The target is an Nmd3 N-terminal domain-containing protein from the Parcubacteria group.

Target sequence: MRNGRSKTANARYAPERTEREFPKGVKGIVFCDTCGITYYKKAWHHNLRHFKSFEKDVPVVFRTCPACQMIKNKQFEGRVSVVNVPSKFQGEVERLIRGYGERAYQRDPLDRVIAVKKTKGGCEVTTTENQLAQKLARKIAETFKAARVAVSHSASPSDVAFITVTFS

Starting minibinder sequence: NLEKLIKKLEEAIKEFIKKLAIYVAAKIKVEKRGKETKEEKKKLEKLVAETLDAFQQAFKAFLKVKKKIEELMQ

Backbone model:
């Protein structure tokens, strides 16, 4: 994690990417040094339009947000493997996945589709949140009646959802 | 492409400088009087928020340019 002002004193004790809130002790506005989202009022935001109250001075800190930290560490909390997709639907499936991911990202800056990788007969999707992966899989199955969903989870260190969506 | 991203960055920087100048001018006026009204305090708070929002947009535009350059250099 880069910080242009603060020492790394708290980095040793900072929790892994399991927290959505920034560690206590930061009193100003935090900008993500990788994607530019901002932390204030106990949440990450796309903009500062609703930032209202300041102390006399507003400290500005640059840190890596939880989502970018997860991506940098090559981690994810959800993976959807979409298999046996008829060629006629492959473009539509990818557009659905990317559109769904964009809408999730707009509602919550930490809720992202990380990657969509093409595979033979489909694609593999990773997400920052396991719930996003589950919702995405359900959306695919609702949109394409020939698709069936199977869900499993791994144990520690985080609850990772592994989901297969199989077209028949 | 990179040229389009740089143009967006230039536009965002111009907007940030404009917002900053408006805030600074308003702040100086209040400080010369030595006392601010309740209405002026709320106006200054809004100008700070708008200036910071403009900074964020410029920073995001910069990050997109940086990322594009990194991709092209790989």
């Amino acid at each position: 994690m880069r910080n242009g002002r603060s020492k790394t004193a708290n980095a040793r004790y900072a929790p892994e990417r399991t927290e959505r809130e920034f560690p206590k002790g930061v009193k100003g506005i935090v900008f993500c040094d990788t994607c530019g989202i901002t932390y204030y009022k106990k949440a990450w935001h796309h903009n500062l339009r609703h930032f209202k109250s300041f102390e006399k001075d507003v400290p500005v800190v640059f840190r890596t947000c939880p989502a970018c930290q997860m991506i940098k560490n090559k981690q994810f909390e959800g993976r959807v493997s979409v298999v046996n997709v008829p060629s006629k639907f492959q473009g539509e499936v990818e557009r659905l996945i990317r559109g769904y991911g964009e809408r999730a990202y707009q509602r919550d800056p930490l809720d992202r589709v990380i990657a969509v990788k093409k595979t033979k007969g489909g694609c593999e999707v990773t997400t920052t949140e396991n719930q996003l992966a589950q919702k995405l899989a359900r959306k695919i199955a609702e949109t394409f009646k020939a698709a069936r969903v199977a869900v499993s989870h791994s144990a520690s260190p985080s609850d990772v959802a592994f989901i297969t969506v199989t077209f028949s | 492409n990179l040229e389009k991203l740089i143009k967006k960055l230039e536009e965002a920087i111009k907007e940030f400088i404009k917002k900053l100048a408006i805030y600074v001018a308003a702040k100086i006026k209040v400080e010369k009087r030595g006392k601010e009204t309740k209405e002026e305090k709320k106006k200054l708070e809004k100008l700070v928020a708008e200036t910071l929002d403009a900074f964020q947009q410029a920073f995001k535009a910069f990050l997109k340019v940086k990322k594009k350059i990194e991709e092209l250099m790989q």

All structures and binding effects described here are computed predictions, not experimental measurements.

The first variant combines phenylalanine 55 to lysine, glutamine 56 to phenylalanine and phenylalanine 59 to methionine. Placed in the starting design, which is the initial template, these substitutions shift predicted binding unfavorably. All three sit on the binder's second helix. Originally, Phe55 and Phe59 lie against target Phe31 and Phe62, while Gln56 hydrogen-bonds to the target backbone at Gly36 and His46. The variant cannot be placed reliably on the target. Loss of both aromatic packing and hydrogen bonds is a plausible cause, but the individual effects cannot be separated.

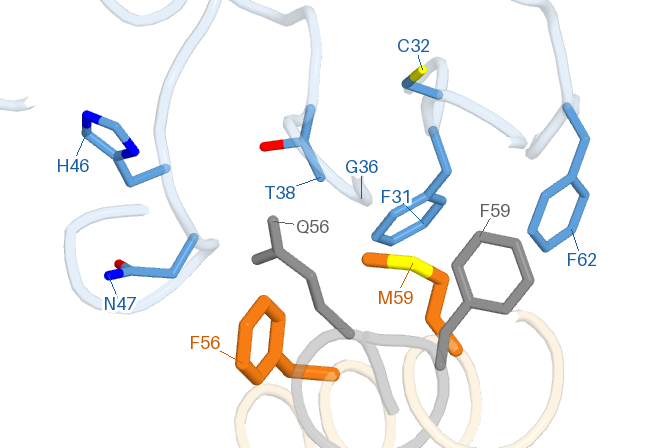
Glutamine 56 to phenylalanine and phenylalanine 59 to methionine near target Phe31, Gly36, His46 and Phe62, with old side chains gray, new ones orange and target residues blue. Throughout, dashed lines are the polar contacts of just the one model drawn; the description keeps to bonds found in a majority of the models.

Lysine 46 to glutamate is predicted to be roughly neutral for binding relative to the template. Neither side chain at this second-helix position keeps contact with the target, which probably explains why the charge reversal is tolerated. The template is unchanged.

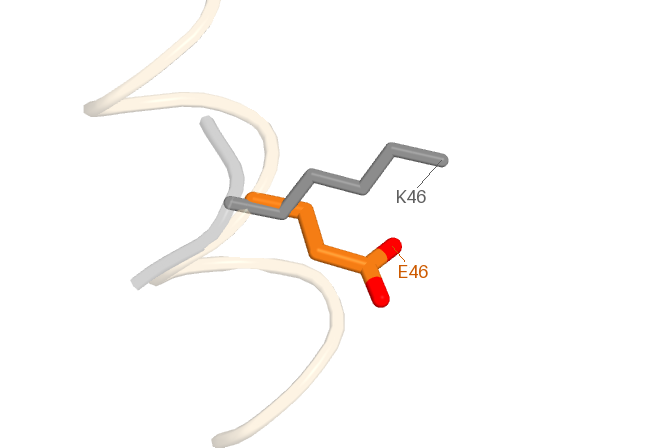
Lysine 46 to glutamate, with no target residue close enough to be drawn.

The valine 48 to alanine variant is compared with the template, and its modelled binding is judged better. Val48, on the second helix, has no stable target contact, whereas Ala48 rests against target Phe54. The smaller, unbranched side chain may let that ring approach more closely, and alanine also suits a helix better than valine. This variant becomes the template.

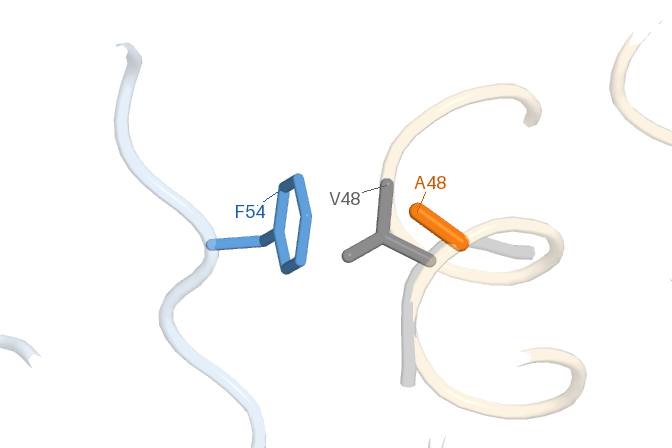
Valine 48 to alanine beside target Phe54.

With alanine 49 to leucine, the design is predicted to bind far more strongly than the template. Ala49 only grazes target Phe51, but Leu49 reaches along the target's Phe51, Lys52, Ser53 and Phe54, apparently filling space that a methyl group leaves empty. Farther along the same helix, binder Asp53 gains a salt bridge with target Arg49, and binder Gln56 adds hydrogen bonds to target Thr38 and the backbone of target His45. Leu49 joins Ala48 in the template.

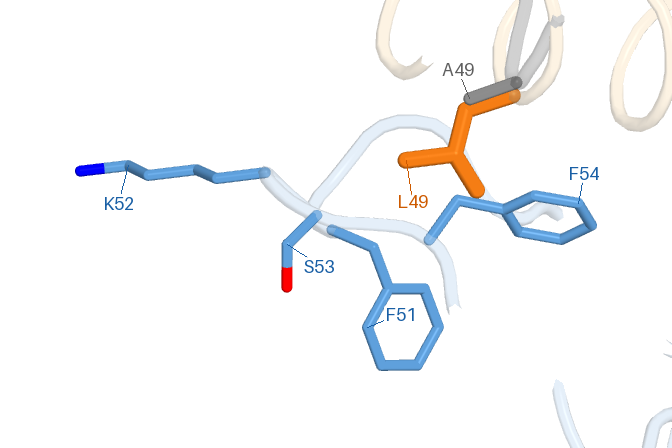
Alanine 49 to leucine with target Phe51, Lys52, Ser53 and Phe54.

Lysine 41 to glutamine, leucine 49 to tyrosine and phenylalanine 55 to tyrosine, placed together in the template, cause a large unfavorable shift in computed binding. Position 41 has no lasting target contact in either form. Of the leucine's partners, Tyr49 keeps only target Phe51. Binder Tyr55 retains target Phe31 but loses Phe62, and binder Phe59 parts from target Phe31. The reduced hydrophobic packing may explain the decline, although no single substitution can be blamed. None is carried forward.

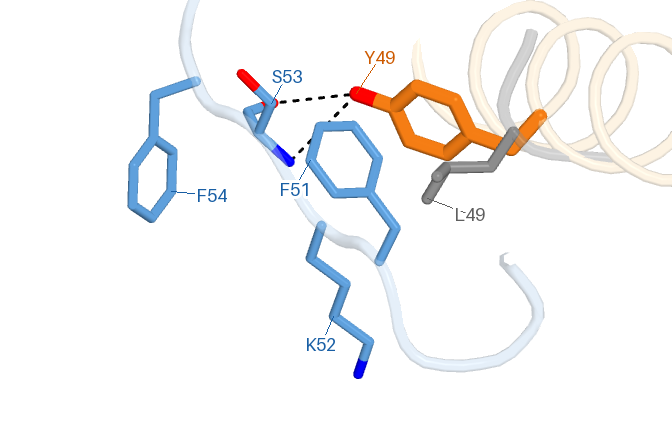
Leucine 49 to tyrosine with target Phe51, Lys52, Ser53 and Phe54.

Leucine 63 to histidine is expected to be strongly detrimental relative to the template. Leu63, late in the second helix, covers the target loop formed by Asp33, Thr34 and Cys35. His63 touches only Thr34 of that loop and hydrogen-bonds to its backbone. Binder Gln56 and Phe59 also lose packing against target Thr38 and Phe62, respectively. The new polar bond seems a poor exchange for leucine's broader nonpolar fit, and Leu63 stays.

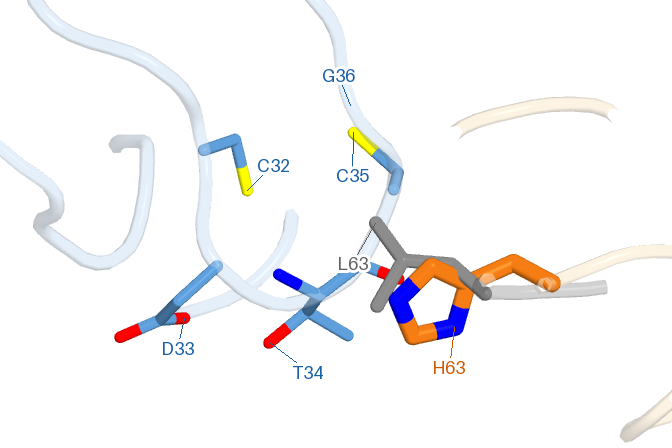
Leucine 63 to histidine beside target residues Cys32 through Gly36.

The next variant carries lysine 41 to leucine, glutamate 45 to aspartate and aspartate 53 to isoleucine. Its predicted binding is judged worse than the template's. Position 41 again makes no steady contact, and position 45 moves from target Phe54 to Ser53. Binder Ile53 touches target Leu48 but cannot reproduce the aspartate's hydrogen bond to that residue's backbone or its salt bridge with target Arg49. Binder Leu49 also loses target Lys52 and Ser53. Any of these losses may contribute, and the template is retained.

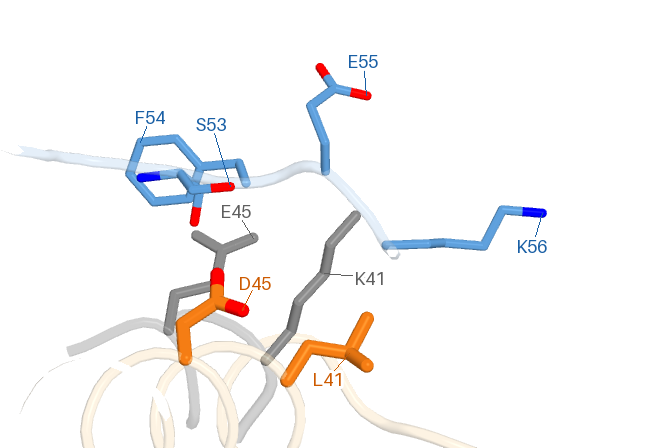
Glutamate 45 to aspartate and lysine 41 to leucine, shown with target Ser53, Phe54, Glu55 and Lys56.

The glutamine 57 to tryptophan variant is modelled as binding less strongly than the template. Gln57, on the second helix, hydrogen-bonds to the backbone of target His46, whereas Trp57 merely brushes target Arg49. The large ring appears to give up a polar contact without finding a surface to bury against, and it is not kept.

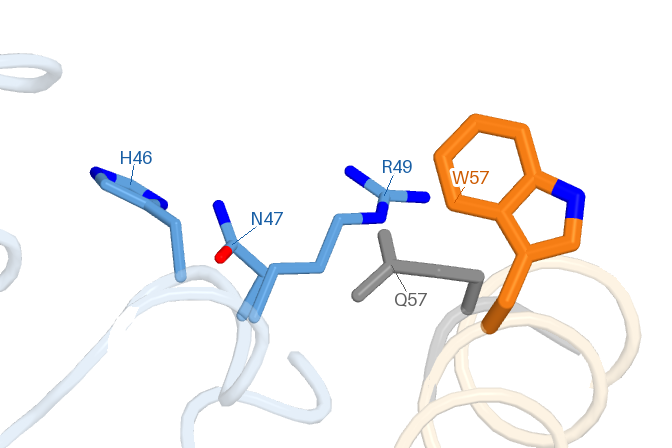
Glutamine 57 to tryptophan near target His46, Asn47 and Arg49.

Glutamine 56 to methionine, introduced into the template, shifts predicted binding sharply for the worse. Gln56 sits against target Phe31 and Thr38, and it hydrogen-bonds to Thr38 and to the target backbone at Gly36, His45 and His46. With Met56, no dependable bound arrangement emerges. Methionine is similar in size but lacks the amide that both donates and accepts hydrogen bonds, which suggests that this polar network anchors the binder. Gln56 is retained.

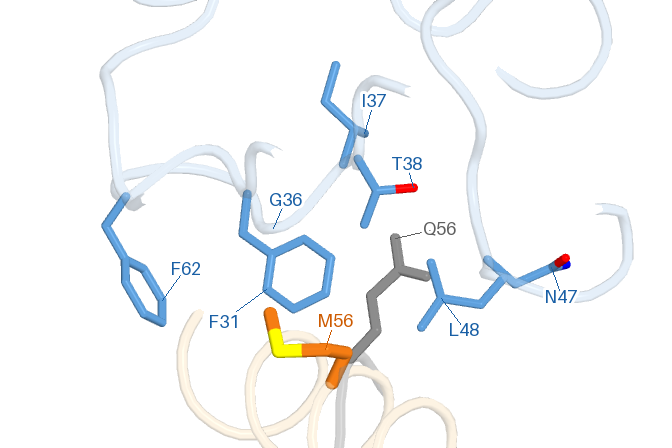
Glutamine 56 to methionine among target residues including Phe31, Gly36, Thr38 and Leu48.

Aspartate 53 to tyrosine is predicted to be detrimental relative to the template. Tyr53 lies against target Leu48 and Arg49 and hydrogen-bonds to the backbone of target Phe51, but the aspartate's salt bridge and original backbone bond are gone. Its neighbors also adjust: binder Leu49 loses target Phe51, and binder Gln56 trades a backbone bond with target Gly36 for one with Leu48. The added bulk apparently does not compensate for the lost charge pair and these rearrangements, so Asp53 stays.

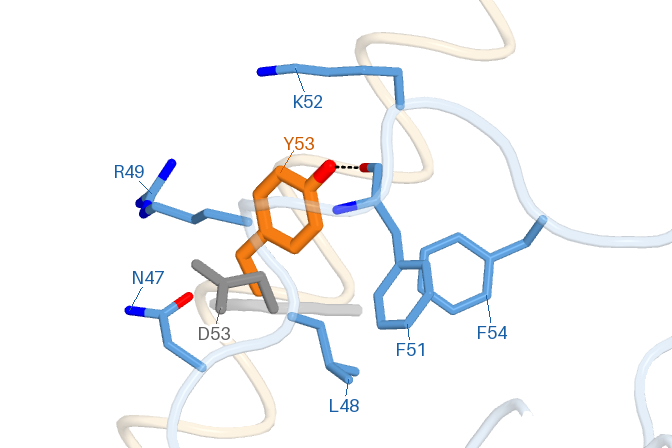
Aspartate 53 to tyrosine with target residues including Leu48, Arg49 and Phe51.

The lysine 67 to arginine variant is assessed against the template, and its computed binding is about equivalent. Lys67, toward the end of the second helix, has no persistent target contact, and Arg67 only just reaches target Thr34. So marginal a contact seems to add little, and the template stands.

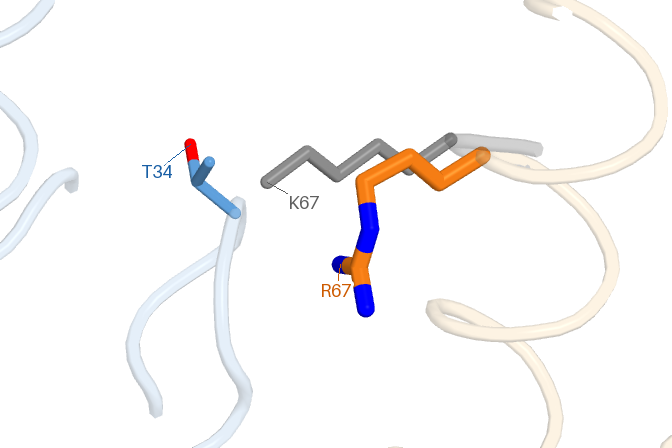
Lysine 67 to arginine near target Thr34.

A variant combining aspartate 53 to valine, glutamine 56 to threonine and lysine 60 to serine is expected to bind far less strongly than the template. The original residues occupy successive helical turns, and each hydrogen-bonds to the target backbone. Lys60 does so at target His46 while also touching target Gly36. The variant's position on the target is too uncertain to assign contacts. Valine cannot form side-chain hydrogen bonds, and threonine and serine may be too short, but their separate roles are unresolved. The set is discarded.

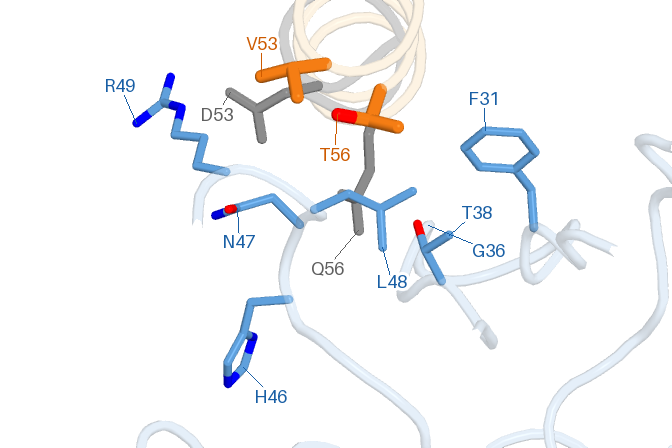
Glutamine 56 to threonine and aspartate 53 to valine near target Gly36, Thr38, His46, Leu48 and Arg49.

Lysine 4 to glutamate, placed in the template, leaves predicted binding about where it was. The position lies at the start of the first helix, and neither residue engages the target, consistent with the lack of effect. The substitution is not adopted.

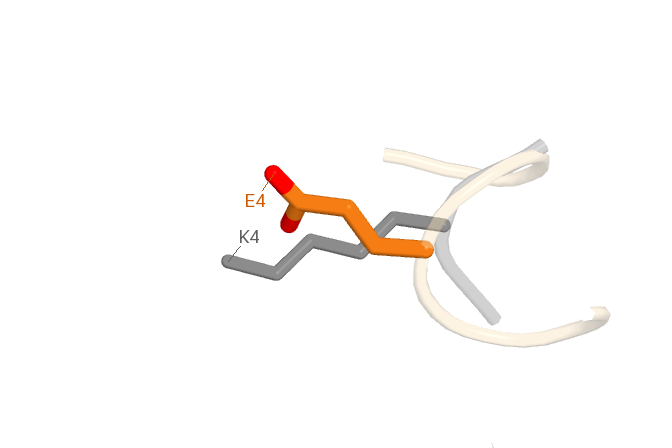
Lysine 4 to glutamate, with no target residue near enough to be shown.

Lysine 46 to glutamate, leucine 49 to tyrosine and leucine 52 to tryptophan are together predicted to be beneficial relative to the template. Position 46 still has no stable target contact. Leu52 touches only target Phe54, whereas Trp52 spans target Phe31, Leu48, Phe54 and Val60, a hydrophobic surface suited to a broad ring. Tyr49 gives up target Phe51, Lys52 and Ser53 but keeps Phe54, and it now meets target Leu48 and Arg49, hydrogen-bonding to the latter.

The first helix gains contacts too, with binder Lys14 reaching target Phe62 and binder Ile17 reaching target Phe31 and Phe62, while binder Phe55 leaves both rings. Since Tyr49 also appears in a much poorer variant, its value may depend on its neighbors, and the gain cannot be assigned to one substitution. All three enter the template.

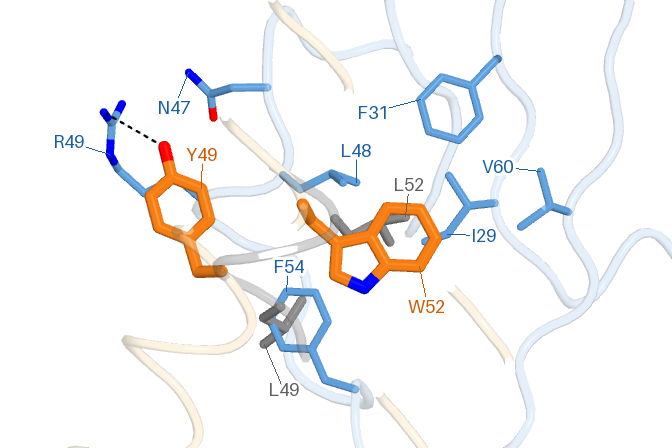
Leucine 49 to tyrosine and leucine 52 to tryptophan with target Phe31, Leu48, Arg49, Phe54 and Val60.

The tyrosine 49 to alanine variant is compared with this template, and its modelled binding is judged far worse. Ala49 still touches target Arg49 but loses the hydrogen bond and the contacts with target Leu48 and Phe54. Binder Lys18 also loses target Val60, and new contacts from binder Trp52 and Asp53 do not make up the difference. Together with the earlier gain from leucine, this suggests that position 49 needs a large side chain. Tyr49 is retained.

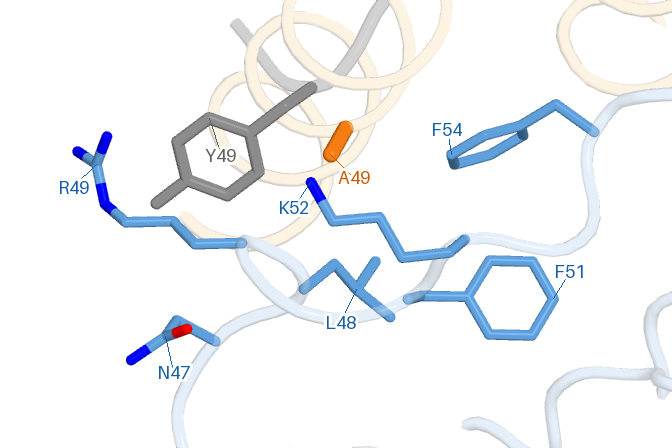
Tyrosine 49 to alanine with target residues including Leu48, Arg49 and Phe54.

The best design overall carries Glu46, Ala48, Tyr49 and Trp52. It is predicted to bind far better than the starting design, and its interface is modelled with confidence.

Final sequence: NLEKLIKKLEEAIKEFIKKLAIYVAAKIKVEKRGKETKEEKKKLEELAYETWDAFQQAFKAFLKVKKKIEELMQ

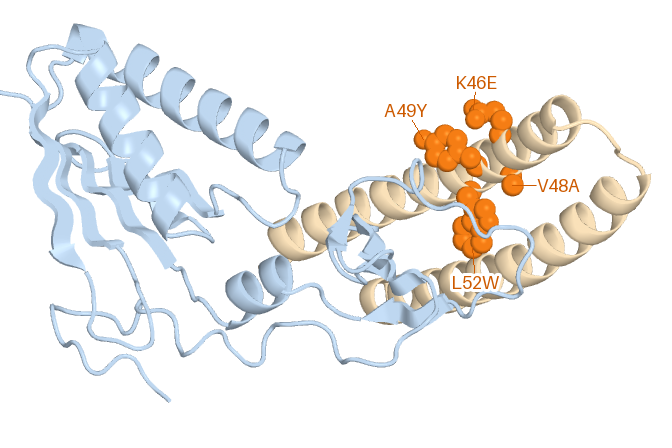
The final complex, with the target pale blue, the binder pale orange and the side chains that differ from the start as orange spheres.

The predictions favor a binder whose second helix combines hydrophobic coverage with hydrogen bonds to the target backbone. They prefer a small residue at binder position 48 against target Phe54 and a large one at 49, with the best result from Tyr49 alongside Trp52. Binder Phe59 covers target Phe31 and Phe62, and binder Leu63 fits the target loop from Asp33 to Cys35. The central polar residue is binder Gln56, supported by Lys60. Binder Asp53 and Gln57 outperform their replacements in an earlier template, although neither keeps a steady contact in the final model. The first helix adds packing around Ile17 and salt bridges from Lys29 and Lys32 to target Asp57 and Glu55, respectively, none of them tested by substitution.

The predictions disfavor removing the amide at binder position 56, shrinking 49 to alanine, placing histidine at 63, or putting hydrophobic or aromatic residues at 53 or tryptophan at 57. The substitutions tried at the peripheral positions 4, 46 and 67 make little predicted difference on their own.